# An antibody Fv against a HigA family antidote protein

The surface covered by this binder consists of several helical stretches and a short loop on an addiction module antidote protein of the HigA family, from Pseudomonadota. It mixes aromatic and methionine side chains with glutamates and an arginine.

Target sequence: MNKLSPVPPSEHLKEFLEEMGVTAYRLAKETGMPQTRIGDIINKGRSITADTAMRLGRFFGTTAQFWMNLQTSYDLKLASIKHGDDYAKITAIAA

Starting Fv: VH: EVQLVESGGGLVQPGGSLRLSCAASGFTFSSFAMHWVRQAPGKGLEWVGWIELILGDIDYADSVKGRFTISADTSKNTAYLQMNSLRAEDTAVYYCARGLSIPAYWGQGTLVTVSS VL: DIQMTQSPSSLSASVGDRVTITCRASQDIDYNLAWYQQKPGKAPKLLIYSADILQSGVPSRFSGSGSGTDFTLTISSLQPEDFATYYCQQYGSTPFTFGQGTKVEIK

Predicted starting complex, target first:
């Protein structure tokens, strides 16, 4: 991943699966998510929703918030890369 | 095999400083969080803080905030606990542990004694 | 900060007994509760995470239940090797506080 590309949550998910020796099939079975949802997250950039975050959190022993934070961090970095110049034109309202 | 080895414990006077190290092996260091947990003699477990390397989160228990600093050197697979302004109540066995949100794999601990 | 209260502080039981330890959180922590076993002179060992999921290698006589604020660790048939101190820990938000511990002694 180069410095201009933020790391999507799917890369972290793949890494956890690899480290723990867990297949995508087993993840789907143990979390009750369809294999197609797992595949879409891993391969097609599908966002991690609250339902997905709750299920991943239980399975991996994290909070659901951890997974939501991964997704939010990625989305904000991506927006900044894509539209940062547009955002920089916005003048702050006085505090 | 996951291995965590704490070092740097010892005797230090009140107001002094000490740096603990936690050398890690057997896993991808940057994919996890490193926790510090302490246990005063004859007492229960107290979470000291963590460094979570994925999101970059660092946080501390209130009892040590402002005095202790957690850091990591990913090139050495090592986490650190810098302890400053030490007090007698900081006397404890200090464990490092690997996890995501929970300390799942623990080292054997290093004793820190803060005494005149 | 979230306070964790364990009950009882200690108990004595015979081999074969069913042992129940409770843990109450001062705030709703969903399922974000872990249980640890610690024997004298040893580091703690994770038993259960996400309130009711057994860590790999933990005997099936250990079970967890609960969500929200009230949680239970059960040992269905106490064995001699279960003599230890047990801790709960919340990980819903930092600081990830521990309960004060429950010492289980074999009669």
């Amino acid at each position: 991943m180069n410095k201009l590309s933020p790391v999507p949550p799917s890369e972290h998910l793949k890494e956890f699966l690899e480290e723990m020796g867990v297949t995508a099939y087993r993840l789907a079975k143990e979390t009750g998510m369809p294999q197609t949802r797992i595949g879409d997250i891993i391969n097609k950039g599908r966002s991690i929703t609250a339902d997905t975050a709750m299920r991943l959190g239980r399975f991996f022993g994290t909070t659901a918030q951890f997974w939501m934070n991964l997704q939010t961090s990625y989305d904000l970095k991506l927006a900044s890369i894509k539209h940062g110049d547009d955002y920089a034109k916005i003048t702050a309202i006085a505090a | 095999e996951v291995q965590l080895v704490e070092s740097g414990g010892g005797l230090v006077q009140p107001g002094g400083s000490l740096r603990l190290s936690c050398a890690a092996s057997g896993f991808t260091f940057s994919s996890f969080a490193m926790h510090w947990v302490r246990q005063a003699p004859g007492k229960g477990l107290e979470w000291v803080g963590w460094i979570e390397l994925i999101l970059g989160d660092i946080d501390y228990a209130d009892s040590v905030k402002g005095r202790f600093t957690i850091s990591a050197d990913t090139s050495k697979n090592t986490a650190y606990l810098q302890m400053n302004s030490l007090r007698a109540e900081d006397t404890a066995v200090y464990y490092c542990a690997r996890g995501l949100s929970i300390p799942a794999y623990w080292g054997q601990g290093t004793l820190v004694t803060v005494s005149s | 900060d979230i306070q964790m209260t364990q009950s009882p502080s200690s108990l004595s039981a015979s081999v074969g007994d069913r042992v129940t330890i409770t843990c109450r959180a001062s705030q709703d922590i969903d399922y974000n509760l872990a249980w640890y076993q610690q024997k004298p002179g040893k580091a703690p060992k994770l038993l259960i995470y996400s309130a009711d999921i057994l860590q790999s290698g933990v005997p099936s006589r250990f079970s967890g239940s609960g969500s929200g604020t009230d949680f239970t660790l059960t040992i269905s048939s106490l064995q001699p090797e279960d003599f230890a101190t047990y801790y709960c820990q919340q990980y819903g938000s930092t600081p990830f506080t521990f309960g004060q511990g429950t010492k289980v002694e074999i009669k």

Numbering runs sequentially along each chain, without an antibody numbering scheme. Binder residues are marked heavy or light, and all others belong to the target. Every structure and effect here came from computational prediction, and none was measured.

At the start, heavy CDR-H1 met target E15 and E19, while CDR-H2 lay against H12, F16, F66, N69 and L70. CDR-H3 reached F16 and the loop from G61 to T63. The light chain gathered around R58 and extended to the same loop. Each candidate was built on, and compared with, the best design so far, called the parent sequence.

## CDR-H3 beside the target loop

The first candidate, heavy L100->F, left predicted binding essentially unchanged. Leucine had rested against target F16 and T62, and phenylalanine did the same. The site accepted either hydrophobic side chain, but the ring found no new partner, and the parent sequence stayed as it was.

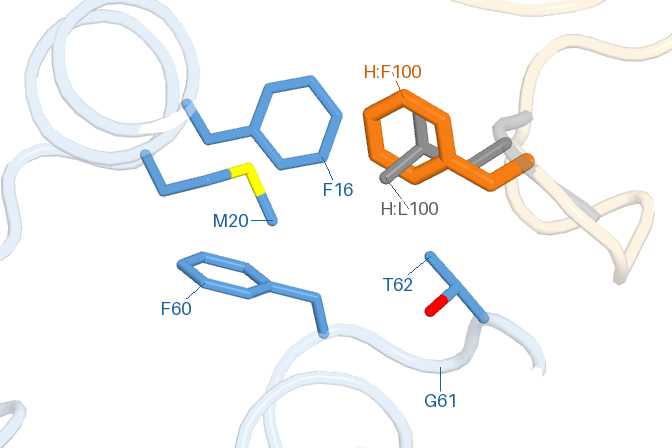
Heavy L100->F near target F16, M20, F60 and T62, with the old side chain gray, the new one orange and target residues blue. Here and below, any dashes link polar atoms that lie close in one sampled model; the text goes by what most predictions agree on, which may be fewer bonds.

With heavy I102->K, predicted binding was reduced. Isoleucine had only grazed target G61, whereas lysine pressed against it. Elsewhere, heavy I54 gained contact with L70, and light Y31 lost its hydrogen bond to the R58 backbone. A long, charged side chain may have shifted the fit, and the change was dropped.

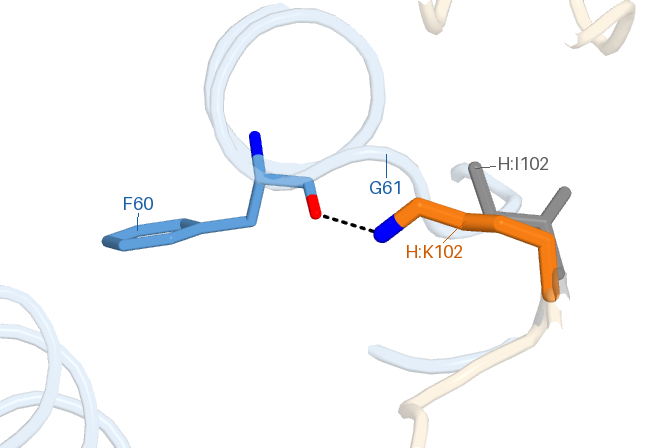
Heavy I102->K beside target F60 and G61.

Heavy I102->Y also reduced predicted binding. In place of isoleucine's faint contact with G61, there was no reliable pose to inspect. The ring may have been too bulky for this spot, and isoleucine stayed.

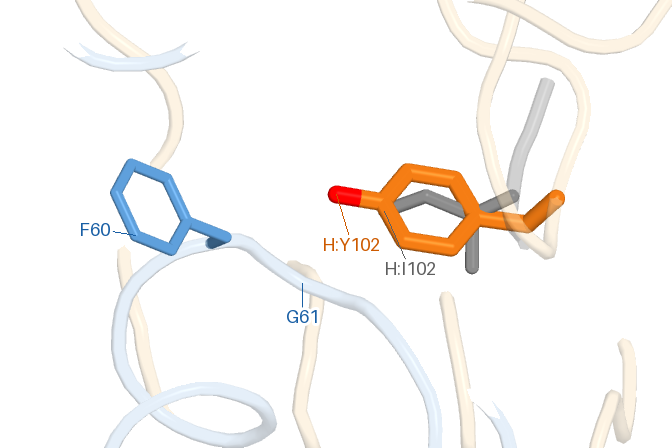
Heavy I102->Y with target F60 and G61.

## CDR-H1, CDR-H2 and the helices

After heavy F32->T, predicted binding was about the same. Phenylalanine had lain against target E19, and the shorter threonine made no consistent contact. However, heavy R98 formed a salt bridge with E19 and heavy L100 reached F66, which may have offset the loss. The change was not kept.

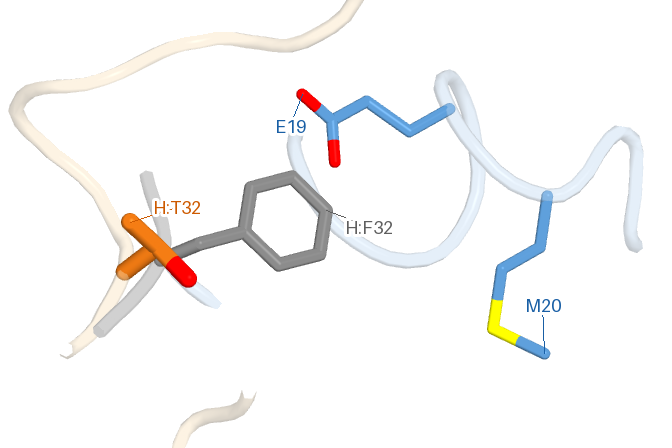
Heavy F32->T near target E19 and M20.

The combination heavy T28->E/heavy L55->S/light Y91->F greatly reduced predicted binding and could not be placed with confidence. In the parent sequence, heavy T28 hydrogen-bonded to E19, heavy L55 covered F66, N69 and L70, and light Y91 leaned on T62. Glutamate could repel E19, and serine would offer little hydrophobic cover, but no single change could be blamed. None was retained.

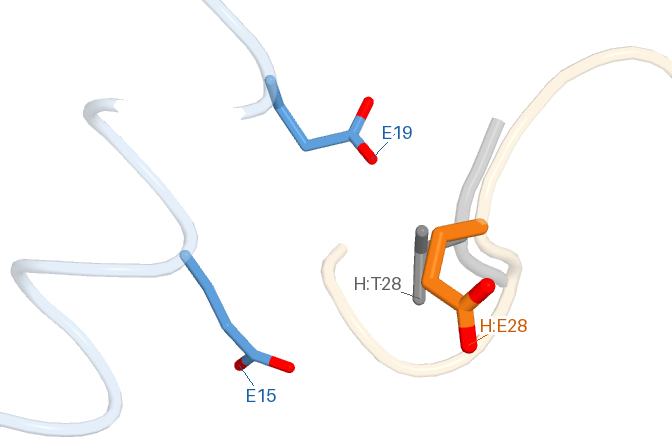
Heavy T28->E, one of this candidate's changes, near target E15 and E19.

For heavy T28->Y/heavy L55->I/heavy I102->R, predicted binding was again sharply reduced, with no dependable pose. The changes put a ring at the hydrogen-bonding site by E19, altered the branching against F66, N69 and L70, and placed a long cation near G61. The arginine recalled the earlier lysine, though its share of the loss was unknown. The starting design remained the parent sequence.

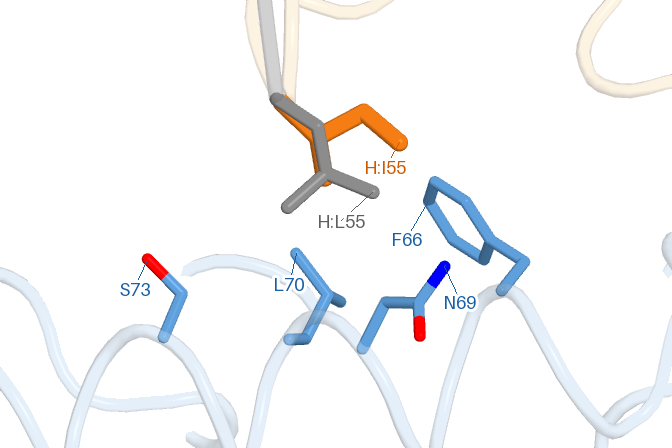
Heavy L55->I, laid onto the parent sequence's pose, with target F66, N69, L70 and S73.

## Where the heavy and light chains meet the target

Heavy S101->T/light Y31->W/light G92->K improved predicted binding. Heavy T101 sat against T62, as serine had, but with an extra methyl group. Light Y31 had hydrogen-bonded to the backbone of M54 and R58 while lying on G57 and R58. Tryptophan gave up those bonds and spread over M54, G57 and R58. Light K92, like the glycine before it, only brushed T63.

Broader nonpolar contact may have helped, but the credit could not be divided among the changes. All three were carried forward in the new parent sequence.

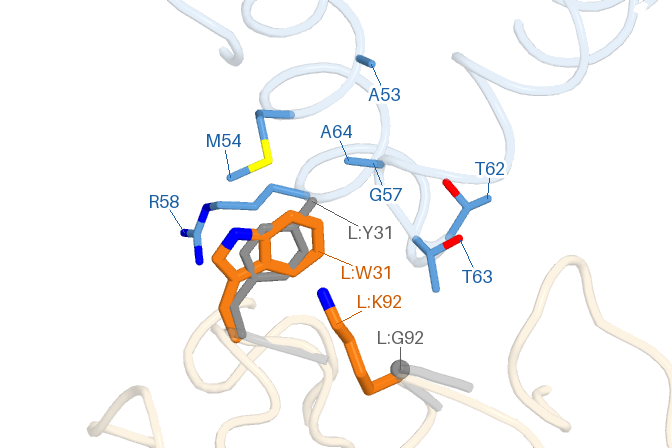
Light Y31->W/light G92->K with target M54, G57, R58, T62 and T63.

Predicted binding was strongly reduced by heavy F32->L/heavy E52->W/light Y91->R, and no trustworthy pose emerged. Previously, heavy F32 had rested on E19, heavy E52 had skimmed F66, and light Y91 had met T62. Crowding by tryptophan or a poorly accommodated arginine could explain the loss, although neither was tested alone. The candidate was set aside.

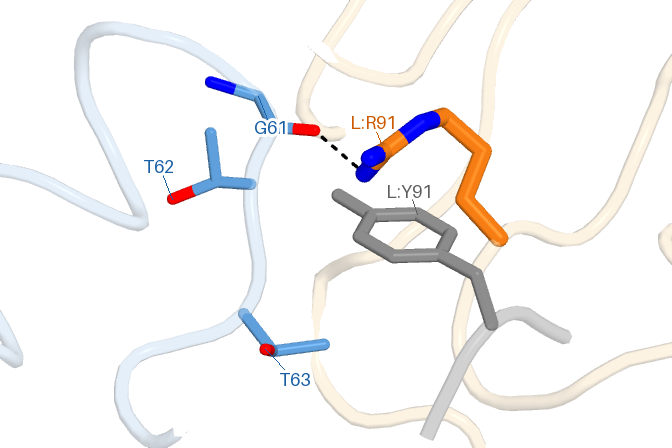
Light Y91->R, one of this candidate's changes, beside target G61, T62 and T63.

On its own, light S50->D greatly reduced predicted binding. Serine had fitted closely against R58, with hydrogen bonds involving both its own backbone and the target's. Aspartate yielded no confident structure, so serine was kept.

An acid beside an arginine might seem attractive, but light D52 already supplied a salt bridge to R58. Aspartate also cannot donate a side-chain hydrogen bond to a backbone carbonyl as serine can, and it may have repelled light D52.

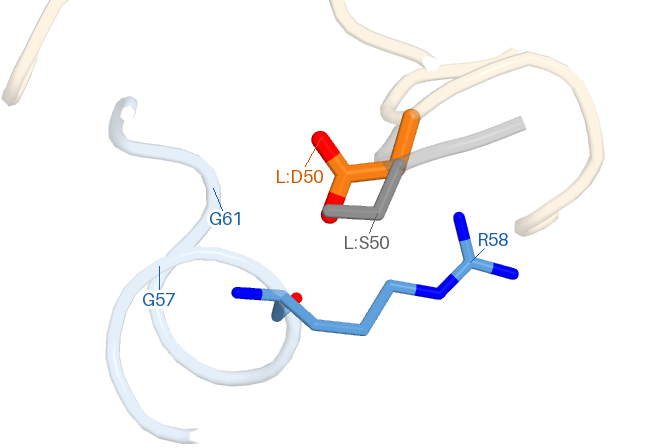
Light S50->D near target G57, R58 and G61.

## CDR-H3 along G61 and T62

Heavy T101->K reduced predicted binding by a wide margin and was discarded. Both residues lay against T62, so the contacts did not explain the loss. One possibility is that this site, which had accepted serine and threonine, could not comfortably bury a long, charged side chain.

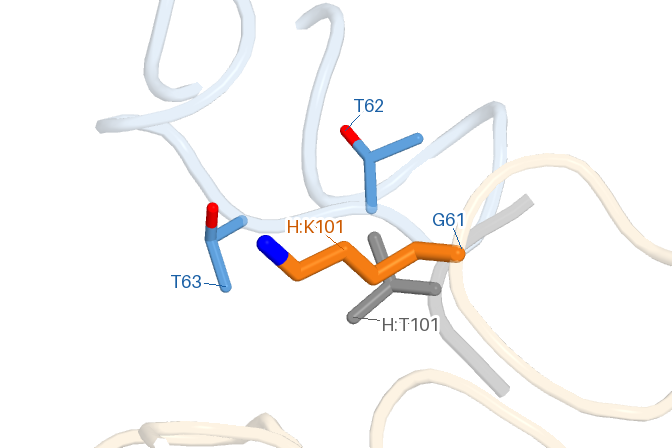
Heavy T101->K with target G61, T62 and T63.

When heavy I102->V was tried, predicted binding improved. Where isoleucine had scarcely reached G61, valine settled against it and formed a backbone-to-backbone hydrogen bond. Heavy S31 also regained contact with E15.

Glycine has no side chain, so a partner can come very close to its backbone. Shortening isoleucine by one carbon probably allowed that approach, consistent with the poorer predictions for lysine and tyrosine. This candidate became the parent sequence.

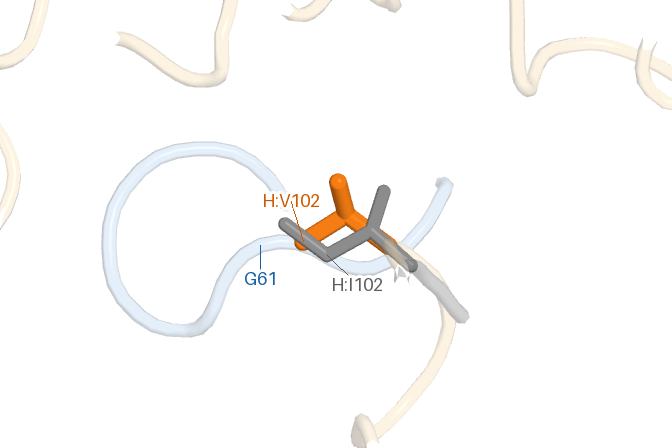
Heavy I102->V beside target G61.

Heavy L100->F, applied to this new parent sequence, improved predicted binding and was carried forward. Leucine by now touched F16, M20, F60 and T62. Phenylalanine kept F16, M20 and F60 while letting go of T62, so its contacts were all with hydrophobic residues.

The same change had been neutral in the starting design, where this position did not reach M20 or F60. The intervening changes may have seated CDR-H3 so that a ring could make use of that patch. A change's value can depend on its neighbours.

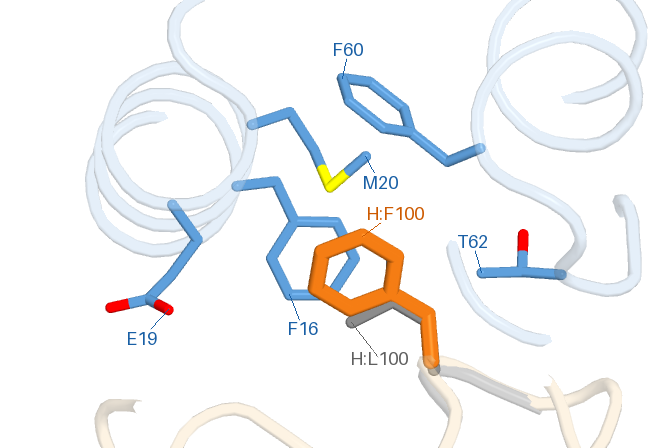
Heavy L100->F among target F16, E19, M20, F60 and T62.

## The light chain around R58

Light W31->T left predicted binding roughly unchanged. Tryptophan's broad contact with M54, G57, R58 and T63 gave way to a hydrogen bond from threonine to R58. The polar interaction apparently made up for the lost surface, suggesting that the large ring was not essential. The parent sequence retained tryptophan.

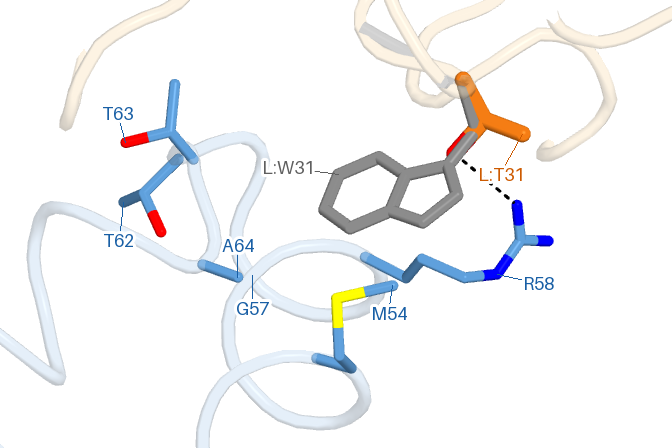
Light W31->T near target M54, G57, R58 and T63.

With light W31->Y/light N32->F/light S50->L, predicted binding was heavily reduced, and the pose was uncertain. Light W31 had covered M54, G57, R58 and T63, light N32 had grazed T62 and T63, and light S50 had hydrogen-bonded to R58. Tyrosine at light 31 had been compatible with the starting interface, so suspicion fell more on the added bulk at light 32 or the missing hydroxyl at light 50. These were not separated, and none of the changes was adopted.

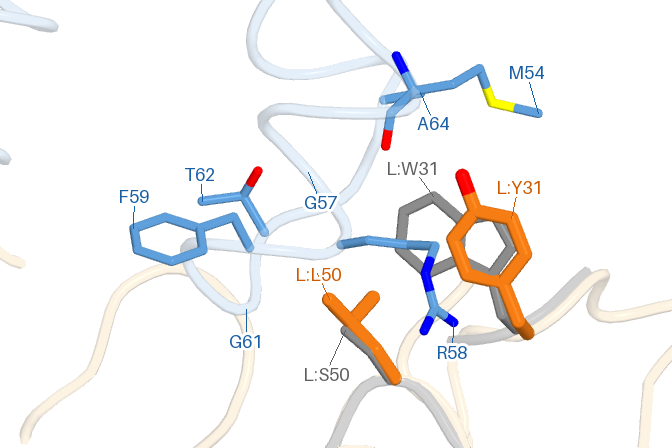
Light W31->Y/light S50->L, laid onto the parent sequence's pose, with target M54, G57, R58 and T62.

## The central loop and its flanking helices

Heavy V102->Y greatly reduced predicted binding. Tyrosine still touched G61 but lacked valine's backbone hydrogen bond. Heavy T101 lost both its own backbone bond to G61 and its contact with T62, and heavy F100 left F60. The ring seems to have pushed CDR-H3 away from the target loop, so that one oversized residue cost its neighbours their contacts. Valine remained.

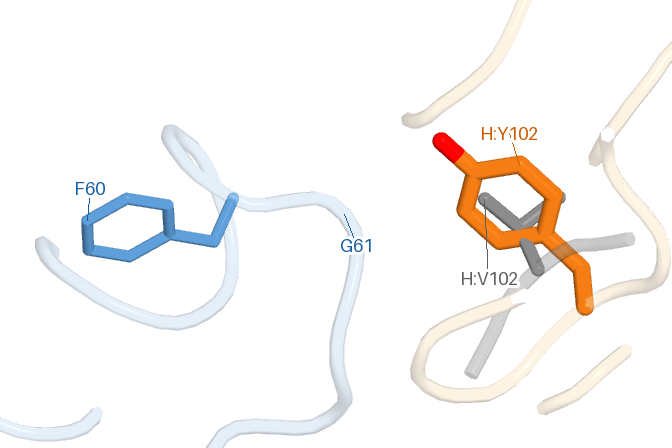
Heavy V102->Y next to target F60 and G61.

A large reduction in predicted binding followed heavy L55->F/light S50->D/light D52->E, which gave no reliable pose and was not kept. The changes affected the leucine on F66, N69 and L70, the serine bonded to R58, and the aspartate paired with R58. Light S50->D had been very damaging alone and might account for the whole result, so little could be learned about the other two.

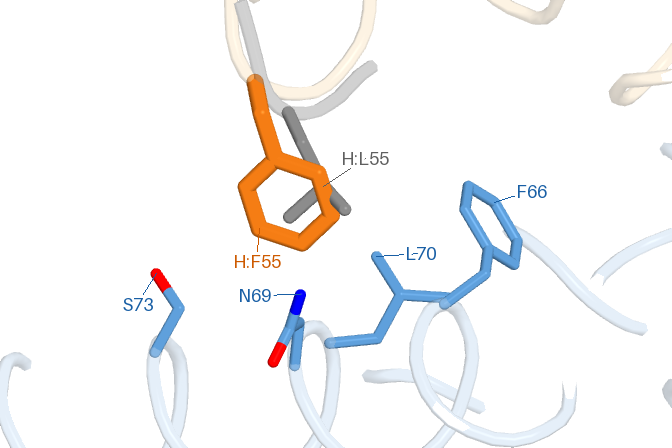
Heavy L55->F, one of this candidate's changes, near target F66, N69, L70 and S73.

For light Y91->N, predicted binding was severely reduced. Both tyrosine and asparagine made only marginal contact with G61, T62 and T63, and the differences lay in the heavy chain. Heavy T101 lost its backbone bond to G61 and its contact with T62, while heavy F100 exchanged M20 for T62. The tyrosine probably supported CDR-H3 in position despite touching little of the target itself, and it was retained.

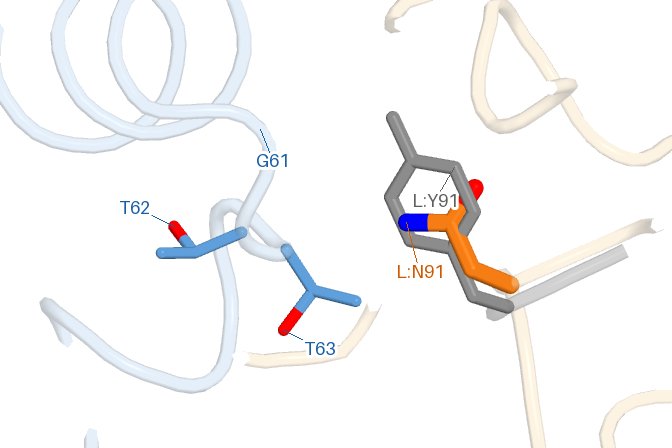
Light Y91->N with target G61, T62 and T63.

## What this surface wants from a binder

The best design combined heavy L100->F/heavy S101->T/heavy I102->V/light Y31->W/light G92->K. Its predicted binding was greatly improved over the start, and its interface was modelled with confidence.

Final Fv: VH: EVQLVESGGGLVQPGGSLRLSCAASGFTFSSFAMHWVRQAPGKGLEWVGWIELILGDIDYADSVKGRFTISADTSKNTAYLQMNSLRAEDTAVYYCARGFTVPAYWGQGTLVTVSS VL: DIQMTQSPSSLSASVGDRVTITCRASQDIDWNLAWYQQKPGKAPKLLIYSADILQSGVPSRFSGSGSGTDFTLTISSLQPEDFATYYCQQYKSTPFTFGQGTKVEIK

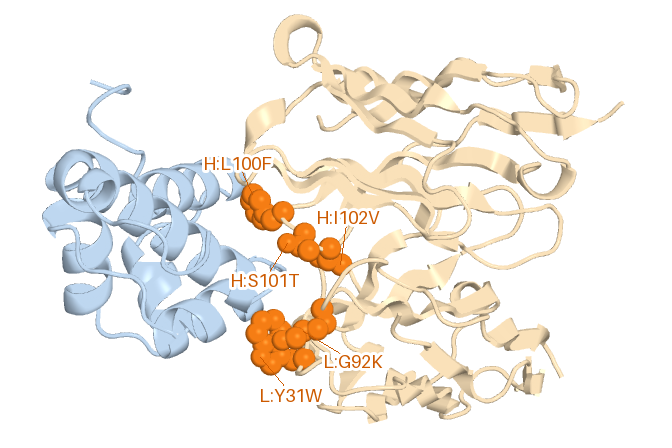
The final complex, with the target pale blue, the binder pale orange and side chains that differ from the start as orange spheres.

The predictions favor a close fit between CDR-H3 and the target loop. Heavy 101 and 102 suit compact residues, here threonine and valine, with both backbones hydrogen-bonded to G61. In that setting, heavy 100 favors phenylalanine against F16, M20 and F60, and light Y91 appears to brace the arrangement.

Around target R58, the favored pattern is a small hydroxyl side chain at light 50, a salt bridge from light D52 and nonpolar contact from light I53. Light Y49 adds a hydrogen bond to the F59 backbone. Light 31 is more permissive, accepting tryptophan or threonine, and light K92 has no demonstrated role of its own.

On the other flank, hydrophobic heavy I54 and L55 cover H12, F16, F66, N69 and L70, while heavy T28 hydrogen-bonds to E19. These were retained throughout, but none was varied alone, so their exact requirements remain open. Nearby heavy F32 could give way to threonine with little predicted effect.

The predictions argue against lysine at heavy 101, long or bulky side chains at heavy 102, aspartate at light 50, and trading the ring at light 91 for a small polar group.